A phenylalanine on one of the target's helices offers its ring to the binder, near a strand whose backbone is available for pairing. The target is the ragulator complex protein LAMTOR2-like from the barnacle Amphibalanus amphitrite, and the binder is an 89-residue miniprotein. All structures and binding effects here are computed, and none has been tested experimentally.

Target sequence: MNDSAPPAVQMLKPKVVSEVLGQAVTDGVTGAILMNLEGAPLAYSGGGSEQQCDVVAAIASNIWAAGTKHGLTVFDDQLALQLFDCEEGRMCVCPVTSLLLCVFGARTVPLGMLRAKAEALGGYLSGPLTEVAGAD

Starting binder: MIILEIKEPKLKVSVHLLDNGDLKILYGESISDDGKTIIAKVINEFPNKNKKYTKKQLRELIKEFKDLISEEVKKELYKLHEWFKKLSQ

Backbone model:
């Protein structure tokens, strides 16, 4: 099976990005969202309605911004990843180029697996997204 | 492996250093409805590849978080808790 990243031109289509995000929606993972730093979703898979995805994207972007600011202020270091352990679910947020990837699922999903899925998906997307962002 | 762990229970904050060639800082914030049971928690990871800290230095840095903990993060964590509840229904 060919596991290479999709061509950069295909990443201009939100539906193609959503299909790629859907690869993580297994094994207790219920959704994945690609968003900008302002919390606007660019593509998503799973996770309920579009409105529900808009809400969590805004929440994730706000907490990412606060963590980034705190890390720079106290540690002079760039935030690399966030893990959320909540009573009713779990979430991982990480950067992909200048964007944010958010992957979430049931409270029973191991945090290590959630992190691994987010990191793998981010790595898969980073090449094509970098080419699109840098194309003139 | 963790080679240094500092916890600040009053602030619900912890910082860990790893000794694996890439030193990392893990910084957590949490909320609770009853002051006992954590309902939502975020752990922030920083790579810290080029910095060395003593235990004393890390304790001083953590005290600066005392002034930086914001009601904004607490509000967002409560929203996330409610969001997951609705999603699971």
């Amino acid at each position: 099976m060919n596991d290479s990243a999709p061509p950069a031109v295909q990443m201009l289509k939100p539906k193609v990005v959503s299909e790629v995000l859907g690869q993580a929606v297994t094994d207790g993972v219920t959704g994945a969202i690609l968003m900008n730093l302002e919390g606007a979703p660019l593509a998503y898979s799973g996770g309920g309605s579009e409105q529900q995805c808009d809400v969590v994207a805004a929440i994730a972007s706000n907490i990412w911004a606060a963590g980034t600011k705190h890390g720079l202020t106290v540690f002079d270091d760039q935030l690399a990843l966030q893990l959320f352990d909540c009573e009713e679910g779990r979430m991982c947020v990480c950067p992909v180029t200048s964007l944010l990837l958010c992957v979430f699922g049931a409270r029973t999903v191991p945090l290590g697996m959630l992190r691994a899925k987010a990191e793998a998906l981010g790595g898969y997307l980073s090449g094509p997204l970098t080419e699109v962002a840098g194309a003139d | 492996m963790i080679i240094l762990e500092i916890k600040e229970p009053k602030l619900k904050v912890s910082v860990h250093l790893l000794d694996n060639g890439d030193l990392k800082i893990l910084y957590g914030e949490s909320i609770s409805d009853d002051g006992k049971t954590i309902i939502a928690k975020v752990i922030n990871e920083f790579p810290n590849k080029n910095k060395k800290y003593t235990k004393k230095q890390l304790r001083e840095l953590i005290k600066e978080f005392k002034d930086l903990i914001s009601e904004e993060v607490k509000k967002e964590l409560y929203k996330l808790h409610e969001w997951f509840k609705k999603l699971s229904q």

Each variant mutates the parent, meaning the best binder so far.

## Variant 1

What is the verdict on F46V, E76T and F84E? Predicted to be highly detrimental. In the parent, binder Phe46 rests against target Phe75 and Leu79, binder Glu76 hydrogen-bonds to target Asn62, and binder Phe84 meets target Cys86, Met91 and Phe104. The variant cannot be placed reliably. Losing two rings, one to a charge, is a plausible cause.

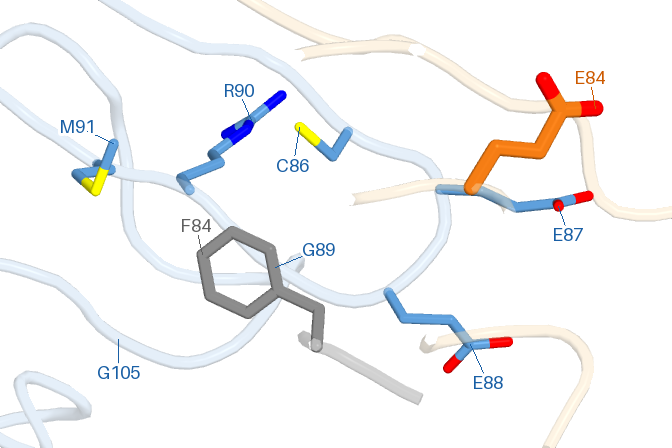
F84E overlaid on the parent's pose near target Cys86, Glu88 and Met91, with the old side chain gray, the new one orange and target residues blue. These views use one predicted model apiece and draw its polar contacts as dashes; the text goes by what most predictions agree on, which may be fewer bonds.

## Variant 2

With I25K, F46L and P47V, is binding tightened or loosened? Greatly loosened, by the look of the model. Binder Ile25 and Phe46 both touch target Phe75 in the parent, and binder Pro47 touches target Asp77. None of the replacements holds a contact, and the binder moves, suggesting that the target's ring needs its nonpolar cover.

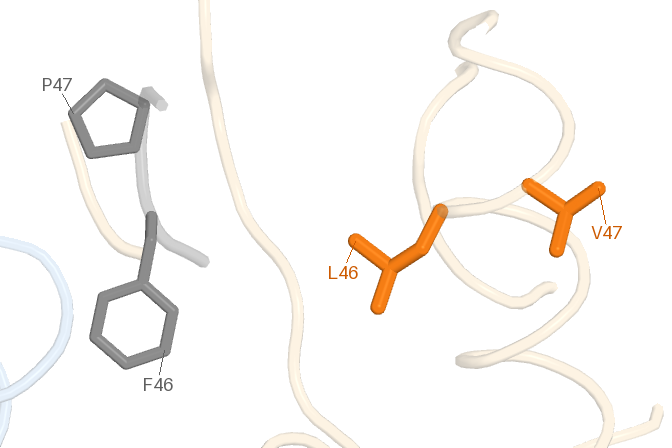
F46L and P47V, with the parent overlaid on the new pose and no target residue near enough to draw.

## Variant 3

Do E45A, K51F and E76K weaken or strengthen binding? They are predicted to weaken it sharply. Binder Ala45 keeps its backbone hydrogen bonds but gives up the salt bridge to target Arg115. Binder Phe51 loses the lysine's hydrogen bonds to the target backbone, and binder Lys76 touches target Asn62 without bonding to it. The binder shifts, and any of these polar losses could contribute.

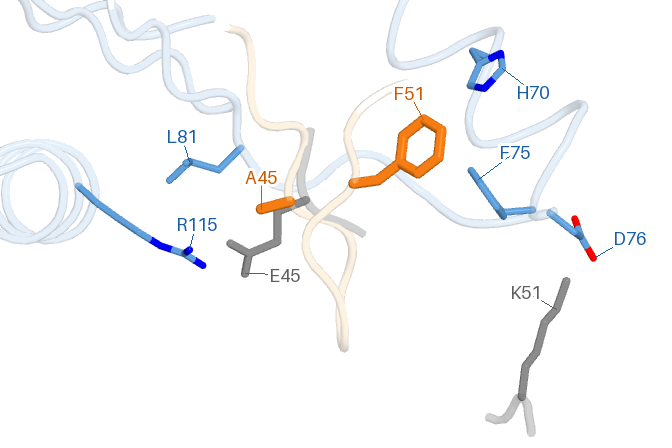
E45A and K51F with target Phe75, Asp76, Leu81 and Arg115.

## Variant 4

What is the verdict on I38R, I39T and W83F? Beneficial, the model predicts. Binder Arg38 forms salt bridges with target Glu87 and Glu88, an acidic loop where isoleucine had no lasting contact. Binder Thr39 keeps a backbone hydrogen bond to target Glu87. Binder Phe83 loses tryptophan's hydrogen bond to target Gln52 and its contact with target Val55, but still fits against target Gln52, Val56 and Phe104.

Charge pairing may explain the gain, though no mutation is tested alone. All three carry forward into the new parent.

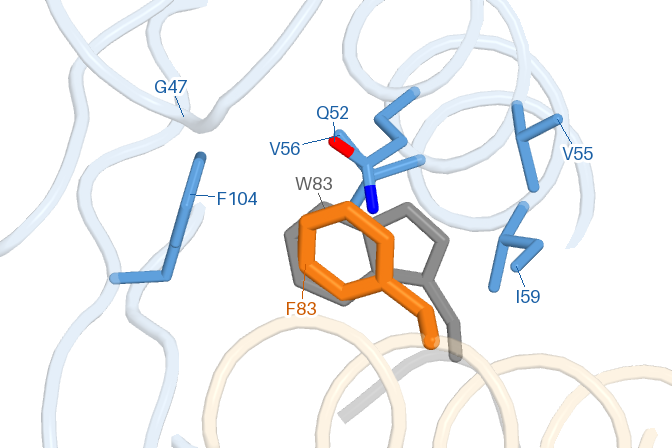
W83F with target Gln52, Val55, Val56 and Phe104.

## Variant 5

With Y53E, E76L and L80M, is binding tightened or loosened? Much looser, as modeled. Binder Glu53 loses tyrosine's faint contact with target Phe75. Binder Leu76 lies against target Ile59, Asn62 and Ile63 but cannot hydrogen-bond to the asparagine, while binder Met80 keeps leucine's partners. The missing bond may matter, as may contacts lost along the binder's helix.

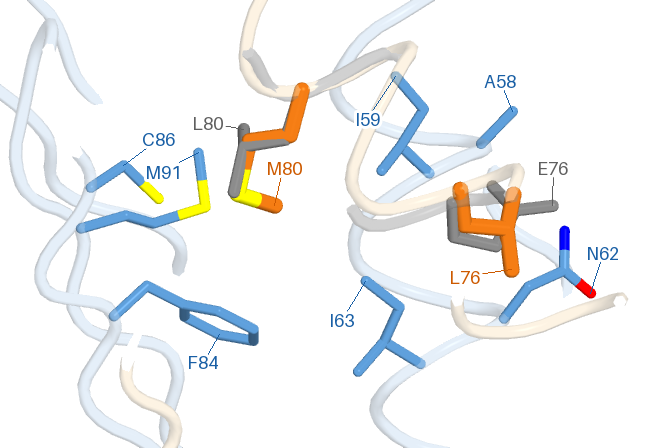
L80M and E76L with target Ile59, Asn62, Ile63, Phe84 and Met91.

## Variant 6

Do E45K, E64D and H81N weaken or strengthen binding? They weaken predicted binding greatly. Binder Lys45 puts a positive charge beside target Arg115, probably turning a salt bridge into repulsion. The shorter binder Asp64 only grazes target Val74. Binder Asn81 adds hydrogen bonds to the backbone of target Glu87 and Glu88, apparently too little to compensate.

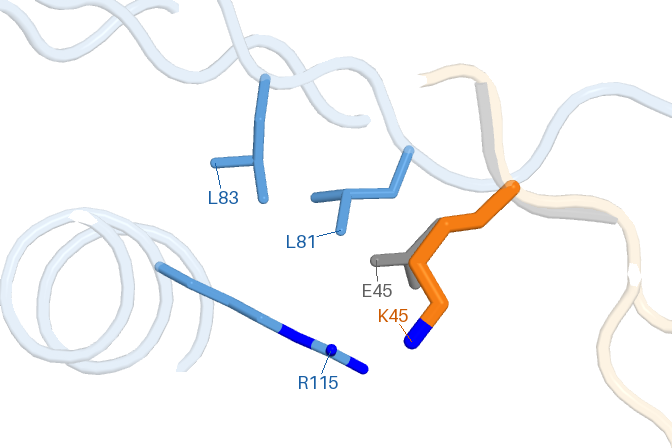
E45K with target Leu81, Leu83 and Arg115.

## Variant 7

What is the verdict on K24Q? Beneficial, by prediction. The parent's Lys24 sits close to target Arg115, positive against positive, whereas neutral glutamine just brushes it. Relief of that repulsion is the likely reason, although contacts also change elsewhere: binder Thr39 gains a hydrogen bond to target Glu87 as binder Arg38 loses its salt bridge there. This variant becomes the parent.

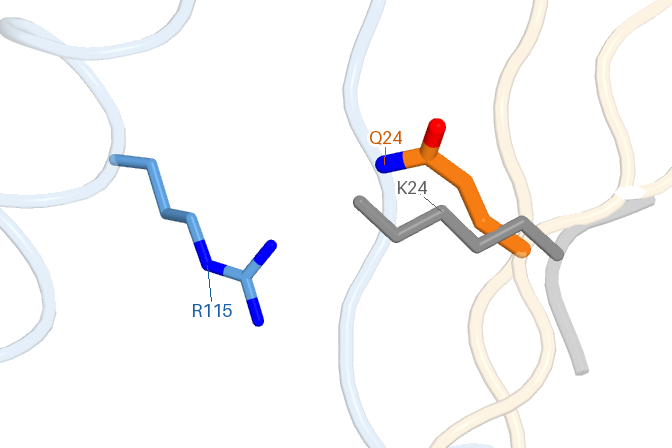
K24Q beside target Arg115.

## Variant 8

With V42I, P47K and I69V, is binding tightened or loosened? Loosened, judging by the model. Binder Ile42 meets target Phe84 just as valine does. In the binder's loop, Lys47 retains contact with target Ala80 but brings a positive charge near target Arg115. The smaller binder Val69 no longer reaches target Ala66 and His70. Repulsion and lost packing may both contribute.

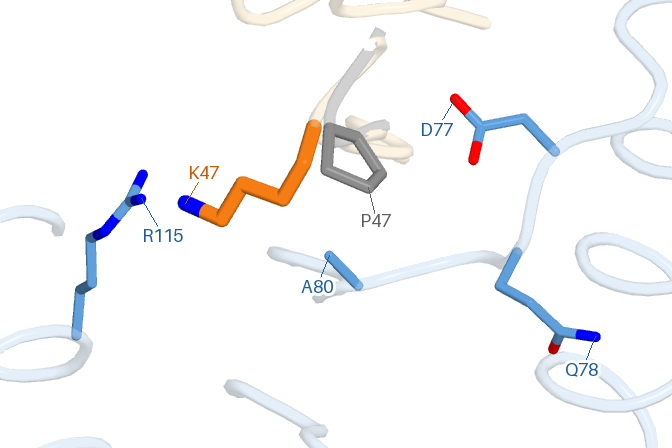
P47K with target Asp77, Gln78, Ala80 and Arg115.

## Variant 9

Do Q24W, V42L and E76Q weaken or strengthen binding? They are expected to weaken it. Binder Trp24 finds no stable partner, while binder Leu42 reaches beyond target Phe84 to target Ile63 and Gln82. Binder Gln76 stays against target Asn62 but loses the hydrogen bond, hinting that extra packing does not replace this polar link.

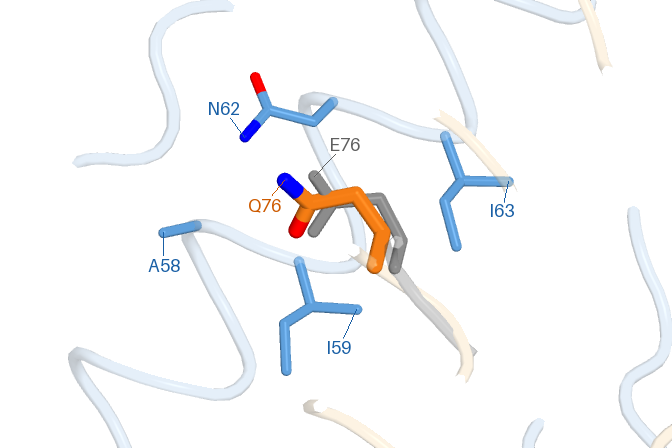
E76Q with target Ile59, Asn62 and Ile63.

## Variant 10

What is the verdict on P47K, F83K and F84D? Severely detrimental in the model. Binder Lys83 trades the ring's contacts with target Gln52, Val56 and Phe104 for target Val55 alone, and binder Asp84 holds nothing. Binder Lys47 again approaches target Arg115, and the pose changes. Charged groups probably make poor substitutes for rings on this largely nonpolar patch, especially an aspartate near the target's acidic loop.

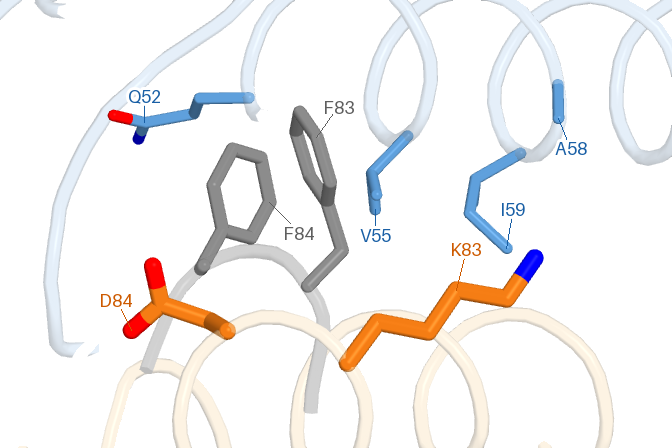
F84D and F83K, with the parent overlaid on the new pose, near target Gln52, Val55, Ala58 and Ile59.

## Variant 11

With I43R, P47D and E64Y, is binding tightened or loosened? Loosened, the prediction suggests. Binder Arg43 preserves strand pairing with target Leu83 but places its charge near target Arg115, a possible penalty. Binder Asp47 only skims the target loop where proline rests on target Ala80, and binder Tyr64 gains no partner beyond target Val74.

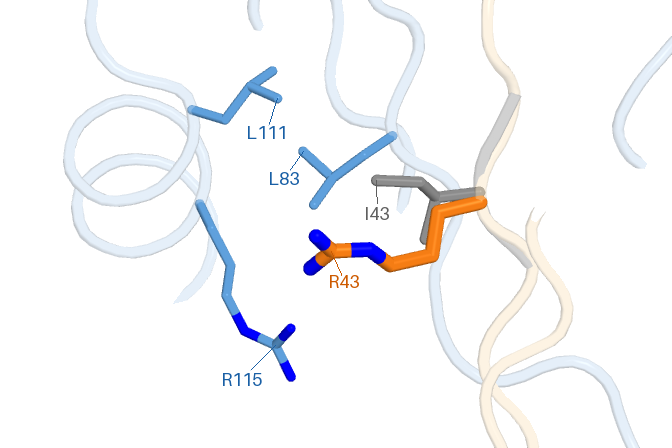
I43R with target Leu83, Leu111 and Arg115.

## Variant 12

Does N48L weaken or strengthen binding? It weakens computed binding considerably. Binder Leu48 keeps the backbone hydrogen bond to target Asp77 and adds packing against that residue and target Phe75, so the contacts do not explain the drop. Asparagine may support a loop shape that leucine adopts less easily.

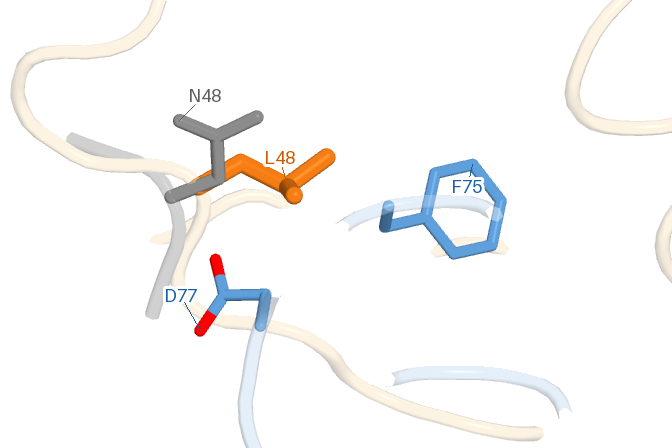
N48L with target Phe75 and Asp77.

## Variant 13

What is the verdict on E76Q, L80K and F84Y? Strongly detrimental, by prediction. The parent's Leu80 nestles among target Ile59, Phe84, Cys86 and Met91, a greasy setting likely to disfavor lysine. Binder Tyr84 adds a hydroxyl to a closely surrounded ring, and binder Gln76 alters the partner of target Asn62. No dependable pose emerges, so the new contacts are unknown.

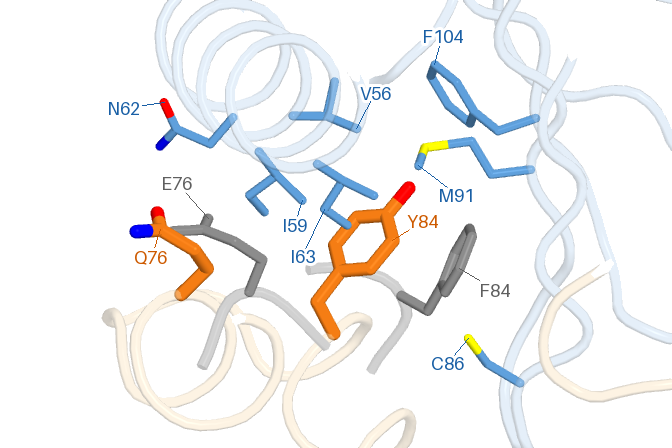
F84Y and E76Q overlaid on the parent's pose, with target Asn62, Ile63, Cys86, Met91 and Phe104.

## Variant 14

With R38Q, F65L and I69M, is binding tightened or loosened? Markedly loosened, by the look of the model. The parent's Phe65 spans target His70, Gly71, Val74 and Phe75, while leucine reaches only the valine. Binder Met69 loses hold of target Ala66 and His70, though binder Gln38 settles against target Glu87. Thinner packing between the helices is a likely cause.

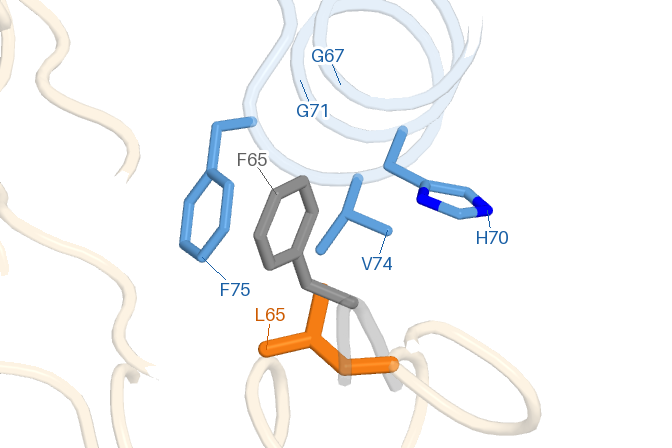
F65L with target His70, Gly71, Val74 and Phe75.

## Variant 15

Do Q24S, L68F and E72A weaken or strengthen binding? They are predicted to weaken it greatly. Binder Phe68 extends from target His70 to target Ile63, Ala66 and Gly67. However, binder Ala72 loses glutamate's hydrogen bond to that histidine, and binder Ser24 falls short of the target. The lost bond or crowding by the new ring may outweigh the added contact.

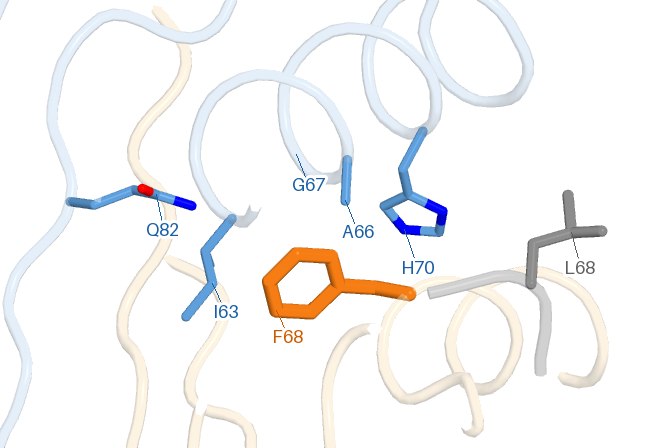
L68F, with the parent overlaid on the new pose, near target Ile63, Ala66, Gly67 and His70.

## Variant 16

What is the verdict on V42I? Very detrimental, the model says. Either side chain on the binder's pairing strand touches target Phe84, but binder Ala40, Phe65 and Ile69 each lose a contact in the variant. The extra carbon may disturb how strand and helix sit together, although the local contact shows no clear cause.

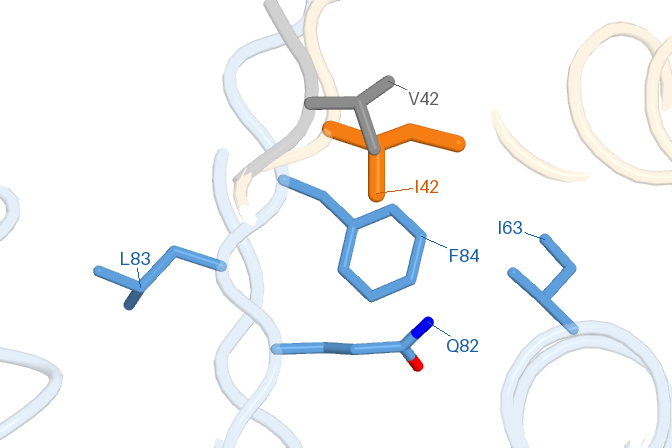
V42I with target Ile63, Gln82, Leu83 and Phe84.

## Variant 17

With L4I, is binding tightened or loosened? Loosened, as computed. Position 4, on the binder's first strand, makes no lasting target contact with either side chain. Any effect is presumably indirect: binder Thr39 loses a hydrogen bond to target Glu87, and binder Phe46 parts from target Phe75.

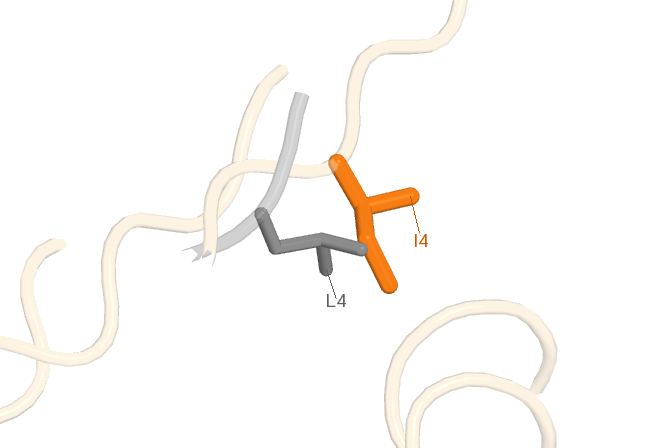
L4I, with no target residue near enough to draw.

## Variant 18

Does L18K weaken or strengthen binding? Neither; predicted binding is about steady, and the parent stays. On the binder's second strand, Leu18 only grazes target Arg115, and lysine puts a like charge nearby. Perhaps the flexible side chain is well enough solvated here to soften the repulsion.

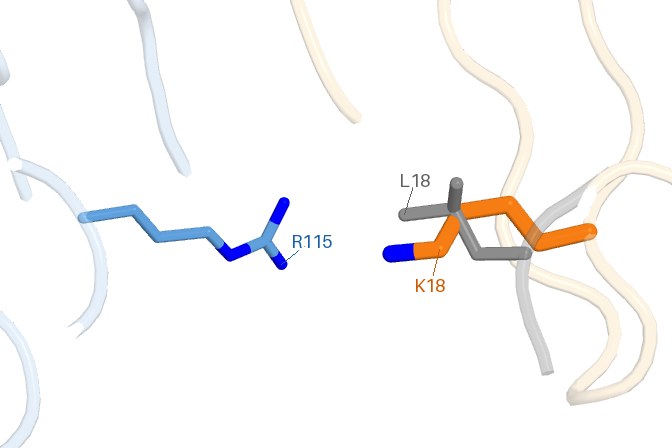
L18K beside target Arg115.

## The best design

Variant 7 is the best overall. It carries K24Q, I38R, I39T and W83F, and is predicted to bind far better than the starting design, with a confidently modeled interface.

Final binder: MIILEIKEPKLKVSVHLLDNGDLQILYGESISDDGKTRTAKVINEFPNKNKKYTKKQLRELIKEFKDLISEEVKKELYKLHEFFKKLSQ

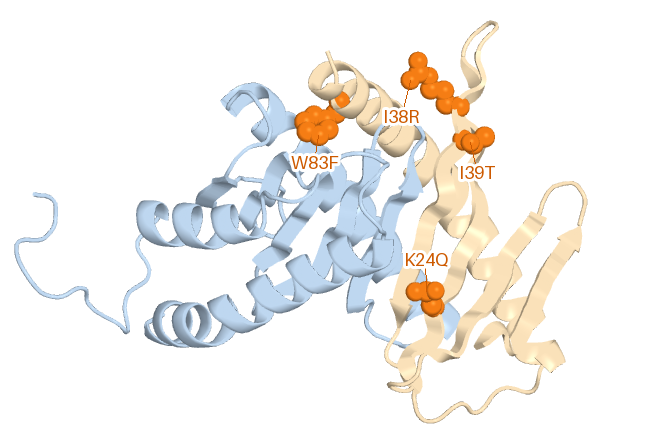
The final complex, with the target pale blue, the binder pale orange and side chains that differ from the start as orange spheres.

## What this target wants

The predictions favor a binder strand, positions 39 to 45, running along target residues Ala80 to Glu87. Compact valine suits binder position 42, and glutamate at 45 pairs with target Arg115. Near that arginine, neutral glutamine at binder position 24 does better than lysine. Positive charges at binder positions 43, 45 and 47 appear only in poorer combinations, although one is tolerated at 18.

They also favor broad nonpolar cover. Binder Ile25, Phe46 and Phe65 surround target Phe75, binder Leu80 sits against target Phe84 and Met91, and binder Phe83 and Phe84 meet target Phe104. Binder Glu72 and Glu76 add hydrogen bonds to target His70 and Asn62, while binder Arg38 and Thr39 face the target's acidic loop. Most of these preferences are inferred from combined mutations.

The models argue against shrinking the rings around target Phe75, putting charges into the nonpolar patches or giving up those hydrogen bonds. They also favor keeping binder Leu4, Val42 and Asn48, where even a single modest substitution lowers predicted binding.